# A minibinder at the surface of a mycobacterial DUF488 protein

The target was a DUF488 family protein from Mycobacterium.

Target sequence: MELNVCRLLARRYQKRLEALTFAPGGRSYPRFMAKTRIRVARVYEDPTSDDGQRILVDRVWPRGFRKDDPRVGIWCKDVAPSKQLRDWYGHKPERFDEFAARYTEELAGSEALAELRKLAKAGPLTLVTATRDVDISQAAVLAKLLRGRP

Starting binder: SEQLKELKNALILIIAFAKKEAEDVIFVYQFQRKQVEKNYDDYDDDGYFTDRDYEEQQKRIMSEEELKKIIKNIKKEAIKDILIVLIAFLLQ

Folding the sequences together gives this model.
């Protein structure tokens, strides 16, 4: 018998299990293929099949959106930056690096961040924000934290 | 024997995958419900989340019925593969 069904299925399940349990920063190529895919989107963008779970990471509900709008997803306000930090930042590009550092410090020991990490391991995750400049938003900082270390 | 070791390893991995998949789905279910409960008690700039807002958010998350269906399917796939490896082992 040149093919062993037990070995074949064990190899398949080993790969499937690794895809489900891949740890950040451990291996270079499984991240890309794993269920830890993290996307960032504006709340105005229509959902796609690749989004997985959409999580609103703004502290304040997006203006003009009905509570049942599918574009918003699940609101996780506890992971958003403090009001003080957000007000200081004002989305000024020159302040982004300091904002990211201070926001990361606010998230130290955060249960909300820990839950997002578990959610990201459970499947694809899309962080949603009403912020105009997504690349300098809290969602971008969170995505970087969830994909690995800065 | 080598054949028995291969069977045991396949069964361990099939079960481990099914357990992990089920745990992940249960966590998603619990997370979604927890967030909706938190949001119902919260206050925003436009006022309170009403009972209607709560009910509408409940419709958008995984229901207990959906969870049960997903868990049943996870078990069904695992049992199918367990039977496949057991039959292959016995036919050797």
């Amino acid at each position: 018998m040149e093919l062993n069904v037990c070995r074949l299925l064990a190899r398949r399940y080993q790969k499937r299990l690794e895809a489900l349990t891949f740890a950040p920063g451990g291996r270079s190529y499984p991240r890309f293929m794993a269920k830890t895919r993290i996307r960032v989107a504006r709340v105005y963008e229509d959902p796609t099949s690749d989004d997985g779970q959409r999580i609103l990471v703004d502290r304040v509900w997006p203006r003009g959106f009905r509570k049942d709008d599918p574009r918003v997803g699940i609101w996780c306000k506890d992971v958003a930056p403090s009001k003080q930090l957000r007000d200081w930042y004002g989305h000024k590009p020159e302040r982004f690096d300091e904002f990211a550092a201070r926001y990361t410090e606010e998230l130290a020991g955060s249960e909300a961040l820990a839950e997002l990490r578990k959610l990201a391991k459970a499947g694809p995750l899309t962080l949603v924000t009403a912020t105009r400049d997504v690349d300098i938003s809290q969602a971008a900082v969170l995505a970087k934290l969830l994909r690995g270390r800065p | 024997s080598e054949q028995l070791k291969e069977l045991k390893n396949a069964l361990i991995l099939i079960i481990a995958f099914a357990k992990k998949e089920a745990e992940d789905v249960i966590f998603v279910y619990q997370f979604q419900r927890k967030q909706v409960e938190k949001n119902y008690d919260d206050y925003d700039d436009d006022g309170y989340f009403t009972d209607r807002d709560y009910e509408e958010q409940q419709k958008r998350i995984m229901s207990e019925e959906e969870l049960k269906k997903i868990i049943k399917n996870i078990k069904k796939e695992a049992i199918k593969d367990i039977l496949i490896v057991l039959i292959a082992f016995l036919l050797q």

All structures and binding outcomes described here were computed, and none was measured in the laboratory.

## The first helix and its neighbors

In the first round, the binder change Glu21→Thr/Asp24→Gly was expected to leave binding about the same. Position 21 only grazed target Leu20 with either side chain, while glycine gave up most of the contact Asp24 had made with target Ala122. Neither acidic side chain appeared essential, and the starting design remained the parent.

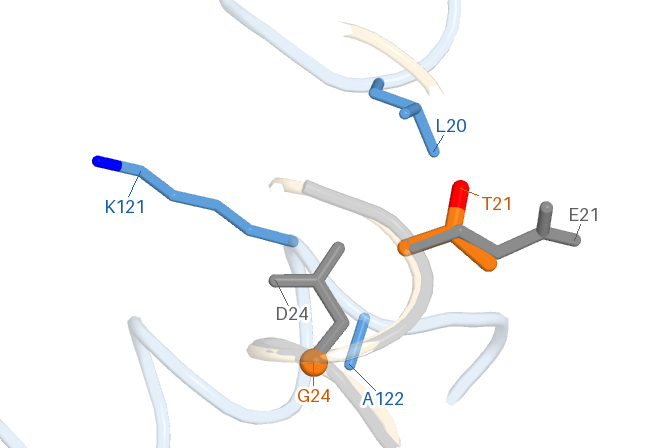
Asp24→Gly/Glu21→Thr near target Leu20, Lys121 and Ala122, with old side chains in gray, new ones in orange and target residues in blue. Here and below, any dashes link polar atoms that lie close in one sampled model; the text follows the consensus of the predictions, so the two can differ.

With Lys34→Glu/Gln57→Tyr swapped in, the binder was predicted to bind much like the parent, which was kept. Glu34 replaced salt bridges to target Glu111 and Glu115 with a like charge beside Glu115. Tyr57, in the second helix, traded a hydrogen bond to the backbone of target Lys67 for one to that of Trp75, and lay against target Trp61 and Lys67. A loss and a gain may have cancelled.

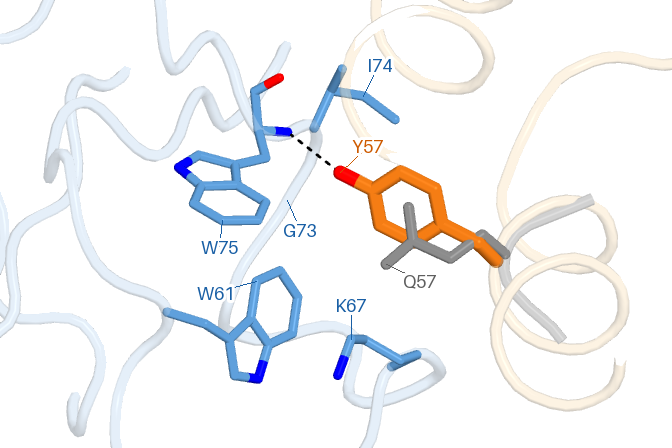
Gln57→Tyr among target Trp61, Lys67, Ile74 and Trp75.

The modelled binding of Ala16→Leu/Asp24→Asn/Val25→Pro was worse than the parent's. The variant could not be placed reliably, so contacts offered no explanation. Proline lacks the backbone hydrogen that a helix needs, making Pro25 a plausible cause, although Val25 had made no lasting contact with the target.

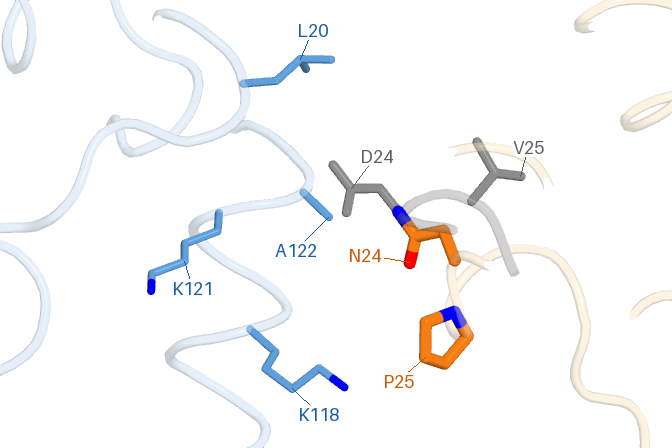
Asp24→Asn/Val25→Pro, laid onto the parent's pose, near target Leu20, Lys118, Lys121 and Ala122.

Predicted affinity following Glu6→His/Phe27→Trp turned out lower, and the binding position was again uncertain. Glu6 had formed a hydrogen bond to target Asn4 and a salt bridge to Arg7, which a mostly neutral histidine would struggle to replace. Tryptophan may also have been too large where Phe27 had rested on target Glu115, Lys118 and Leu119.

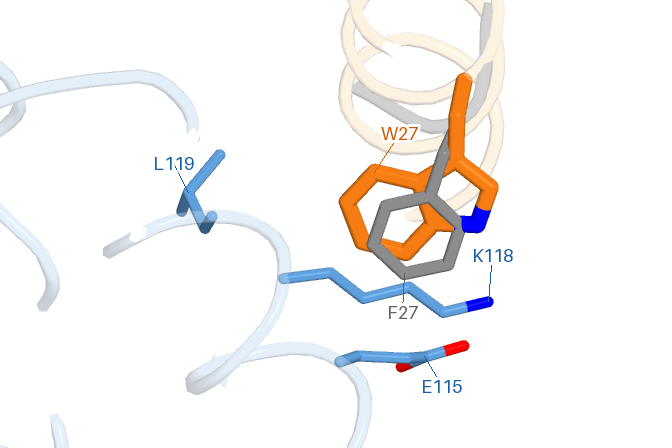
Phe27→Trp beside target Glu115, Lys118 and Leu119.

Glu2→Asp/Phe17→Tyr/Lys20→Gln was expected to make little difference, and was not adopted. Tyr17 kept the phenylalanine's contacts with target Tyr13, Arg16, Leu17 and Leu20, suggesting room for a hydroxyl on the ring. Gln20 still met target Leu20, Asp2 lost a faint contact with target Arg7, and binder Glu21 gained a salt bridge to target Arg27.

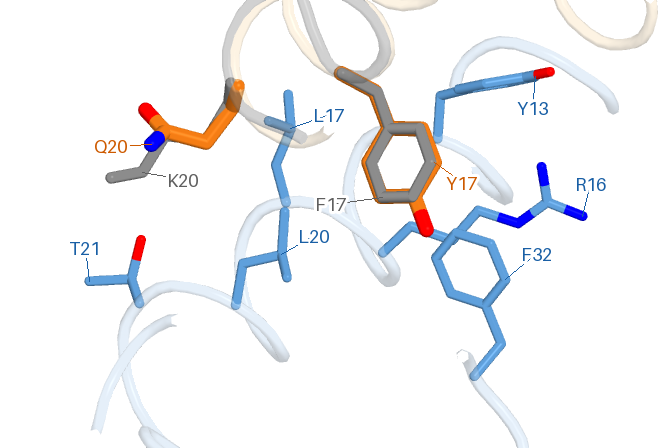
Phe17→Tyr/Lys20→Gln against target Tyr13, Arg16, Leu17 and Leu20.

## Contacts across the three helices

Introducing Val28→Phe/Arg60→Tyr/Val85→Ile gave a weaker predicted binder, with no dependable model of the complex. Val28 had sat just within reach of target Gln53, Leu119 and Ala122, Arg60 against target Asp68 and Pro70, and Val85 against target Cys6 and Leu9. Added bulk at either valine could have pushed the surfaces apart.

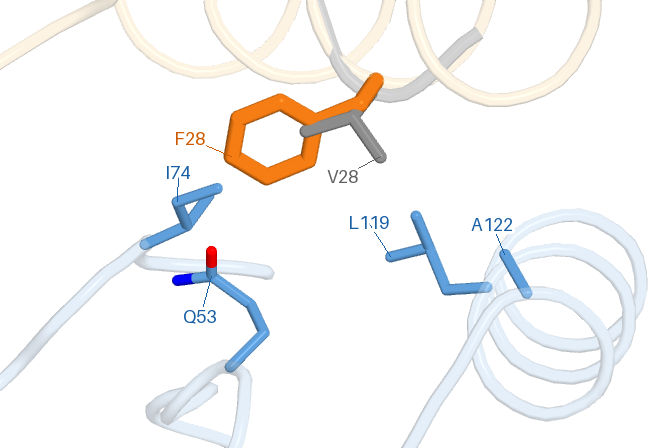
Val28→Phe near target Gln53, Ile74, Leu119 and Ala122.

For Arg60→Gln/Ile61→Leu, computed binding was about equal to that of the parent, which stayed in place. Gln60 left target Pro70 but hydrogen-bonded to the backbone of Asp68, and position 61 still only brushed target Ile74. A flexible hydrogen-bond donor seemed adequate at position 60, even without a charge.

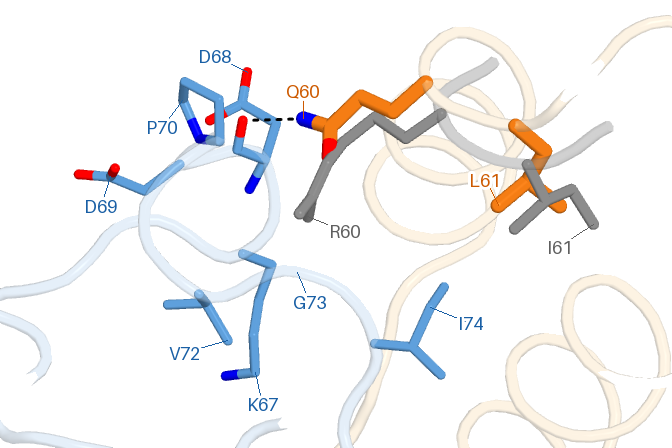
Arg60→Gln/Ile61→Leu beside target Lys67, Asp68, Pro70 and Ile74.

After Phe17→Met/Phe31→Glu/Arg60→His, predicted affinity fell sharply, and no reliable pose emerged. Two aromatic rings were removed together. Phe31 had covered target Ile55, Glu115 and Leu119, so a glutamate there would probably face both nonpolar side chains and a like charge.

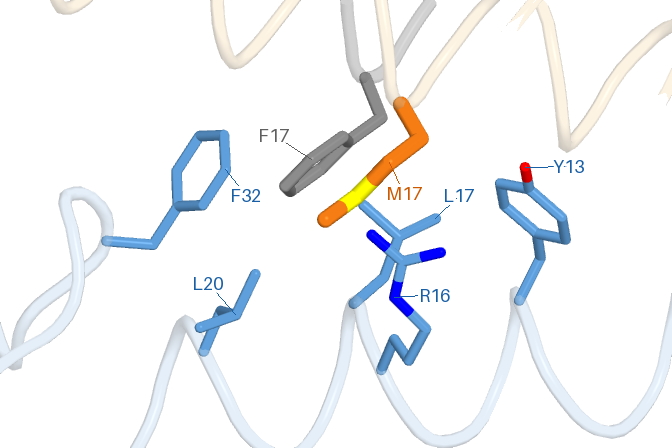
Phe17→Met facing target Tyr13, Arg16, Leu17 and Leu20.

Asp24→Leu/Phe31→Val/Asp81→Ile was expected to weaken binding greatly. The complex was uncertain, leaving only the parent's contacts as a guide. Valine, though hydrophobic, may have been too short to replace Phe31, and Ile81 in the third helix could not reproduce the hydrogen bond from Asp81 to target Tyr13.

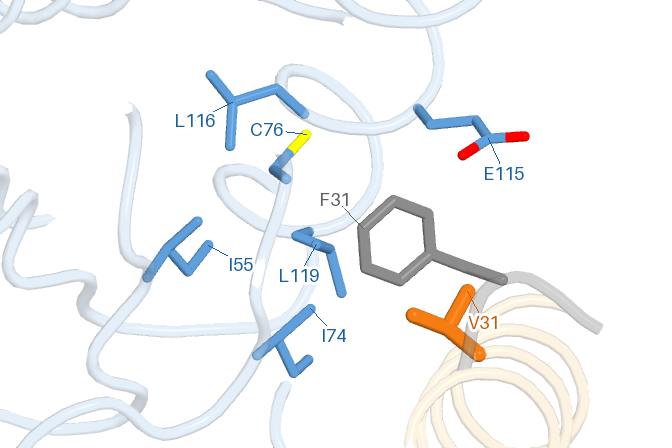
Phe31→Val near target Ile55, Glu115, Leu116 and Leu119.

With Phe17→Trp/Gln32→Trp/Ile84→Tyr in place, predicted binding resembled the parent's, and the variant was set aside. Trp17 held target Tyr13, Arg16 and Leu17 but lost Leu20. Trp32 preserved the hydrogen bond to target Gln53 and the contact with Ile74. Tyr84 loosened the contact with target Leu9, which binder Asp81 picked up, while binder Glu77 paired with target Arg16.

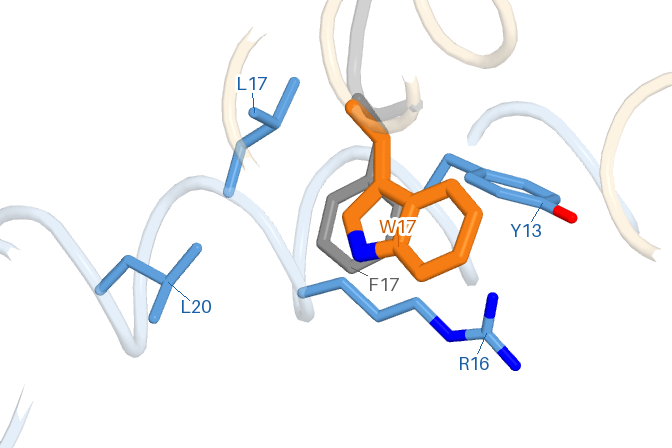
Phe17→Trp against target Tyr13, Arg16, Leu17 and Leu20.

The computed binding of Phe17→Met/Val28→Tyr/Gln32→Tyr was far poorer than the parent's, without a trustworthy pose. Methionine at 17 and a ring at 28 had each now appeared twice in unfavorable combinations. Position 17 may have needed an aromatic face and position 28 a small side chain, but neither change was tested alone.

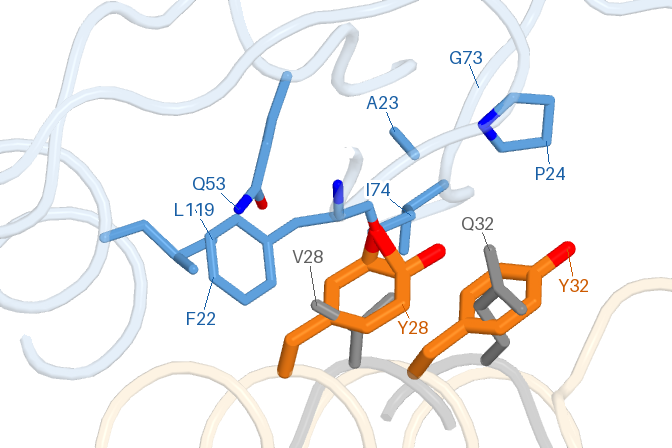
Val28→Tyr/Gln32→Tyr near target Gln53, Ile74 and Leu119.

## The target's Trp75 loop and adjoining helices

Predicted affinity following Asp24→Asn/Gln35→Met/Gly47→Tyr came out higher, and this variant became the parent. Met35 kept the contact with target Ile74 and reached Cys76, nonpolar neighbors well suited to methionine. In a binder loop, Tyr47 lay against target Val60 and Trp75, where glycine had made no lasting contact. Asn24 stayed on target Ala122. The added nonpolar contact was a likely source of the gain, though its division between positions was unknown.

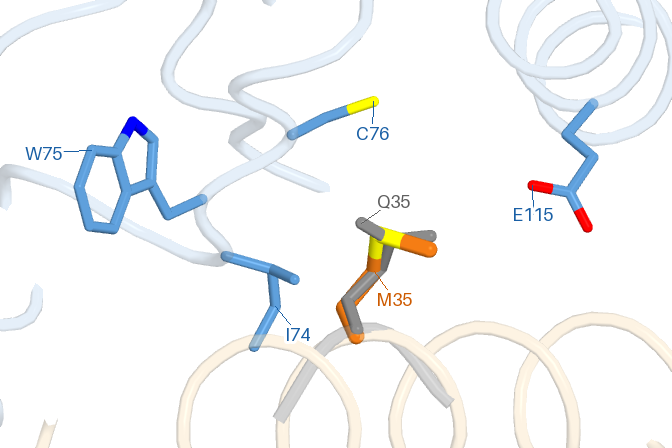
Gln35→Met beside target Ile74, Trp75, Cys76 and Glu115.

Leu7→Val/Ala16→Glu/Phe31→Arg was expected to bind much more weakly than the new parent. Val7 skimmed target Cys6 as before, and Glu16 moved onto target Leu17. Arg31 formed a salt bridge with target Glu115, but lost Ile55 and brought its charge close to Lys118. Binder Phe27 and Asn39 also lost their packing against target Leu119 and Trp75, respectively. A salt bridge appeared to be a poor substitute for the ring.

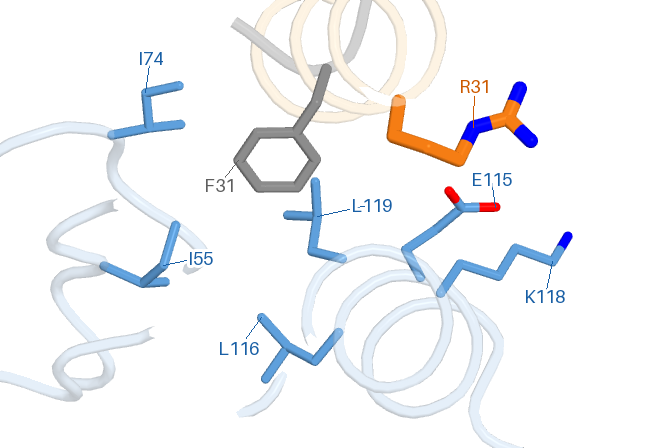
Phe31→Arg among target Ile55, Glu115, Lys118 and Leu119.

Swapping in Arg60→Lys/Val85→Ala produced a stronger predicted binder, which was carried forward. Arg60 had hydrogen-bonded to the backbone of target Asp68, whereas Lys60 bonded to the backbones of target Lys67, Asp69 and Gly73 and lay along Ile74. Its compact ammonium group probably suited this cluster of carbonyls. Ala85 drew back from target Cys6 and Leu9, and binder Asp81 gained contact with Leu9, so a better seating of the third helix may also have contributed.

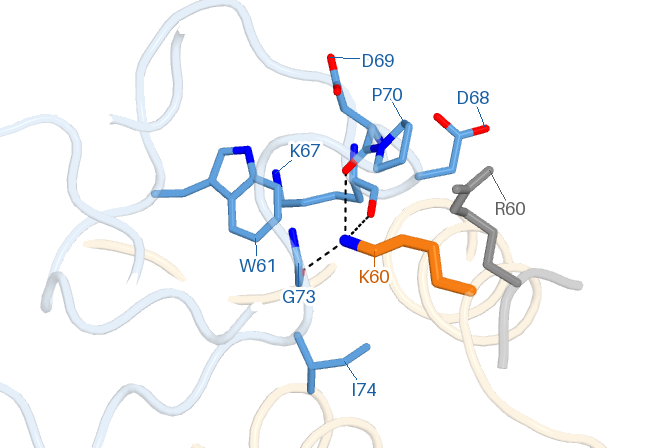
Arg60→Lys at the target loop containing Lys67, Asp68, Asp69, Gly73 and Ile74.

For Glu56→Lys/Gln57→Met, modelled binding was roughly level with the parent's, and the change was dropped. Lys56 removed a like-charge pairing with target Asp68 but also a salt bridge to Arg66. Both positions lost hydrogen bonds to the backbone of target Lys67 while still touching that residue, which suggested that these bonds were dispensable.

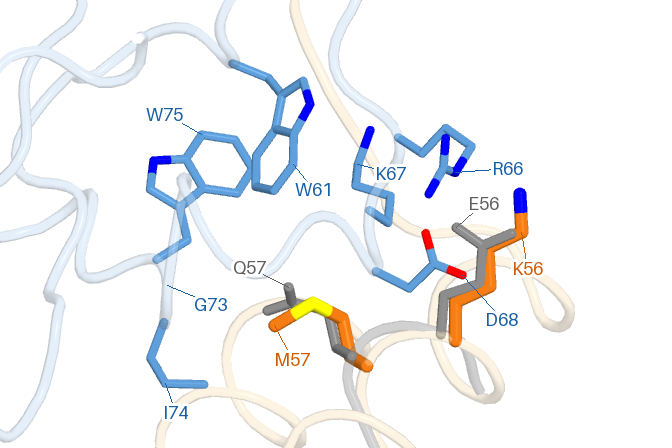
Glu56→Lys/Gln57→Met near target Arg66, Lys67 and Asp68.

Affinity after Ala10→Ser/Lys38→Phe/Glu77→His was predicted to be lower. Phe38 still touched target Asp78 but could not keep the lysine's salt bridge to it. Ser10 placed a hydroxyl against nonpolar target Cys6 and Ala10, and position 77 remained marginal to target Tyr13. Either the lost charge pair or the poorly matched hydroxyl could have been responsible.

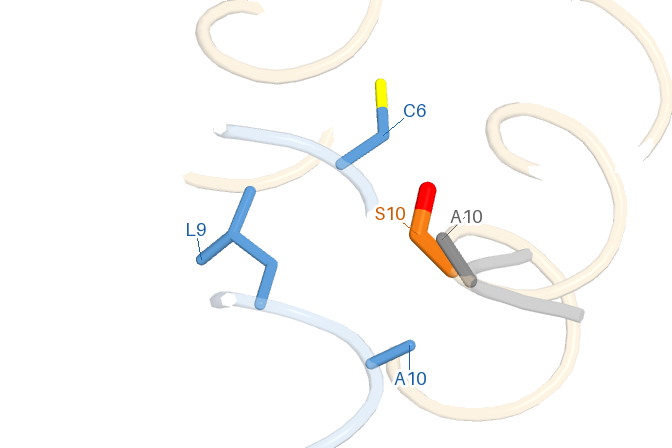
Ala10→Ser against target Cys6, Leu9 and Ala10.

Lys8→Leu/Val25→Ala/Phe27→Ile was expected to strengthen binding, and it replaced the parent. Positions 8 and 25 made no lasting target contact before or after. Ile27 kept target Lys118 and exchanged Leu119 for Ala122, while binder Phe31 reached target Cys76 and a few contacts earlier in the helix were lost. The smaller residue may have let the helix settle differently, consistent with the earlier tryptophan result, although alanine at 25 could also have stabilized the helix.

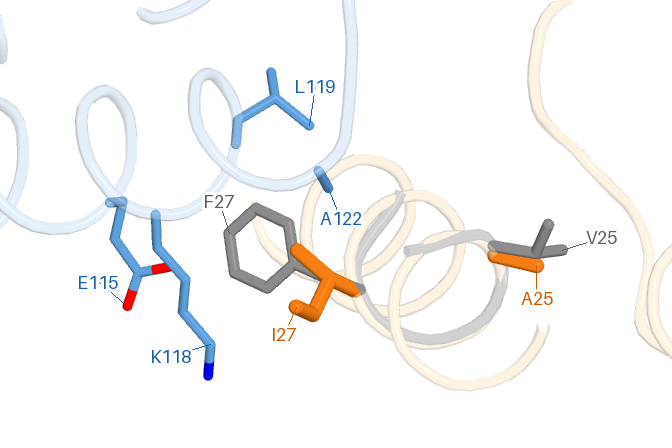
Phe27→Ile/Val25→Ala near target Glu115, Lys118, Leu119 and Ala122.

## The assembled interface

This last variant was the best overall, with a confidently modelled interface and far better predicted binding than the start. It carried Lys8→Leu/Asp24→Asn/Val25→Ala/Phe27→Ile/Gln35→Met/Gly47→Tyr/Arg60→Lys/Val85→Ala.

Final binder: SEQLKELLNALILIIAFAKKEAENAIIVYQFQRKMVEKNYDDYDDDYYFTDRDYEEQQKKIMSEEELKKIIKNIKKEAIKDILIALIAFLLQ

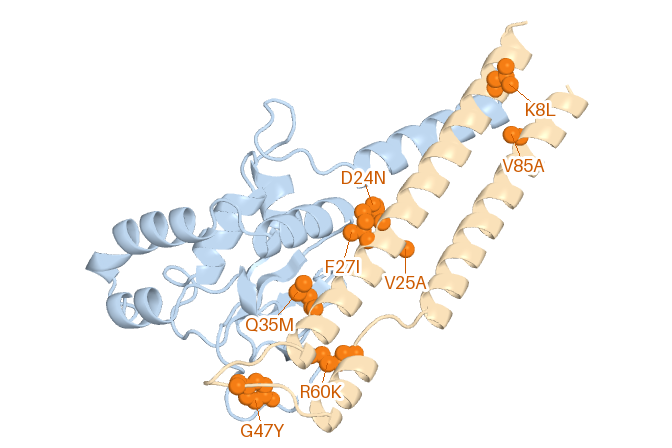
The final complex, with the target in pale blue, the binder in pale orange and side chains that differ from the start as orange spheres.

The predictions favored a first helix with an aromatic residue at 17, against target Tyr13, Arg16, Leu17 and Leu20, and phenylalanine at 31, against target Ile55, Cys76, Leu116 and Leu119. Between them, the preferred design had modest side chains, Ile27 and Val28. At the target's Ile74–Cys76 stretch, the models favored nonpolar coverage from Met35 and Tyr47, with Lys60 donating hydrogen bonds to the nearby loop backbone. Binder Glu6, Lys38 and Asp81 retained their polar links to target Arg7, Asp78 and Tyr13, whereas positions 56 and 57 appeared tolerant.

The substitutions to avoid, each inferred from combined changes, were charged or small residues at 31, methionine at 17, tryptophan at 27, rings at 28 or 60, and proline within the first helix.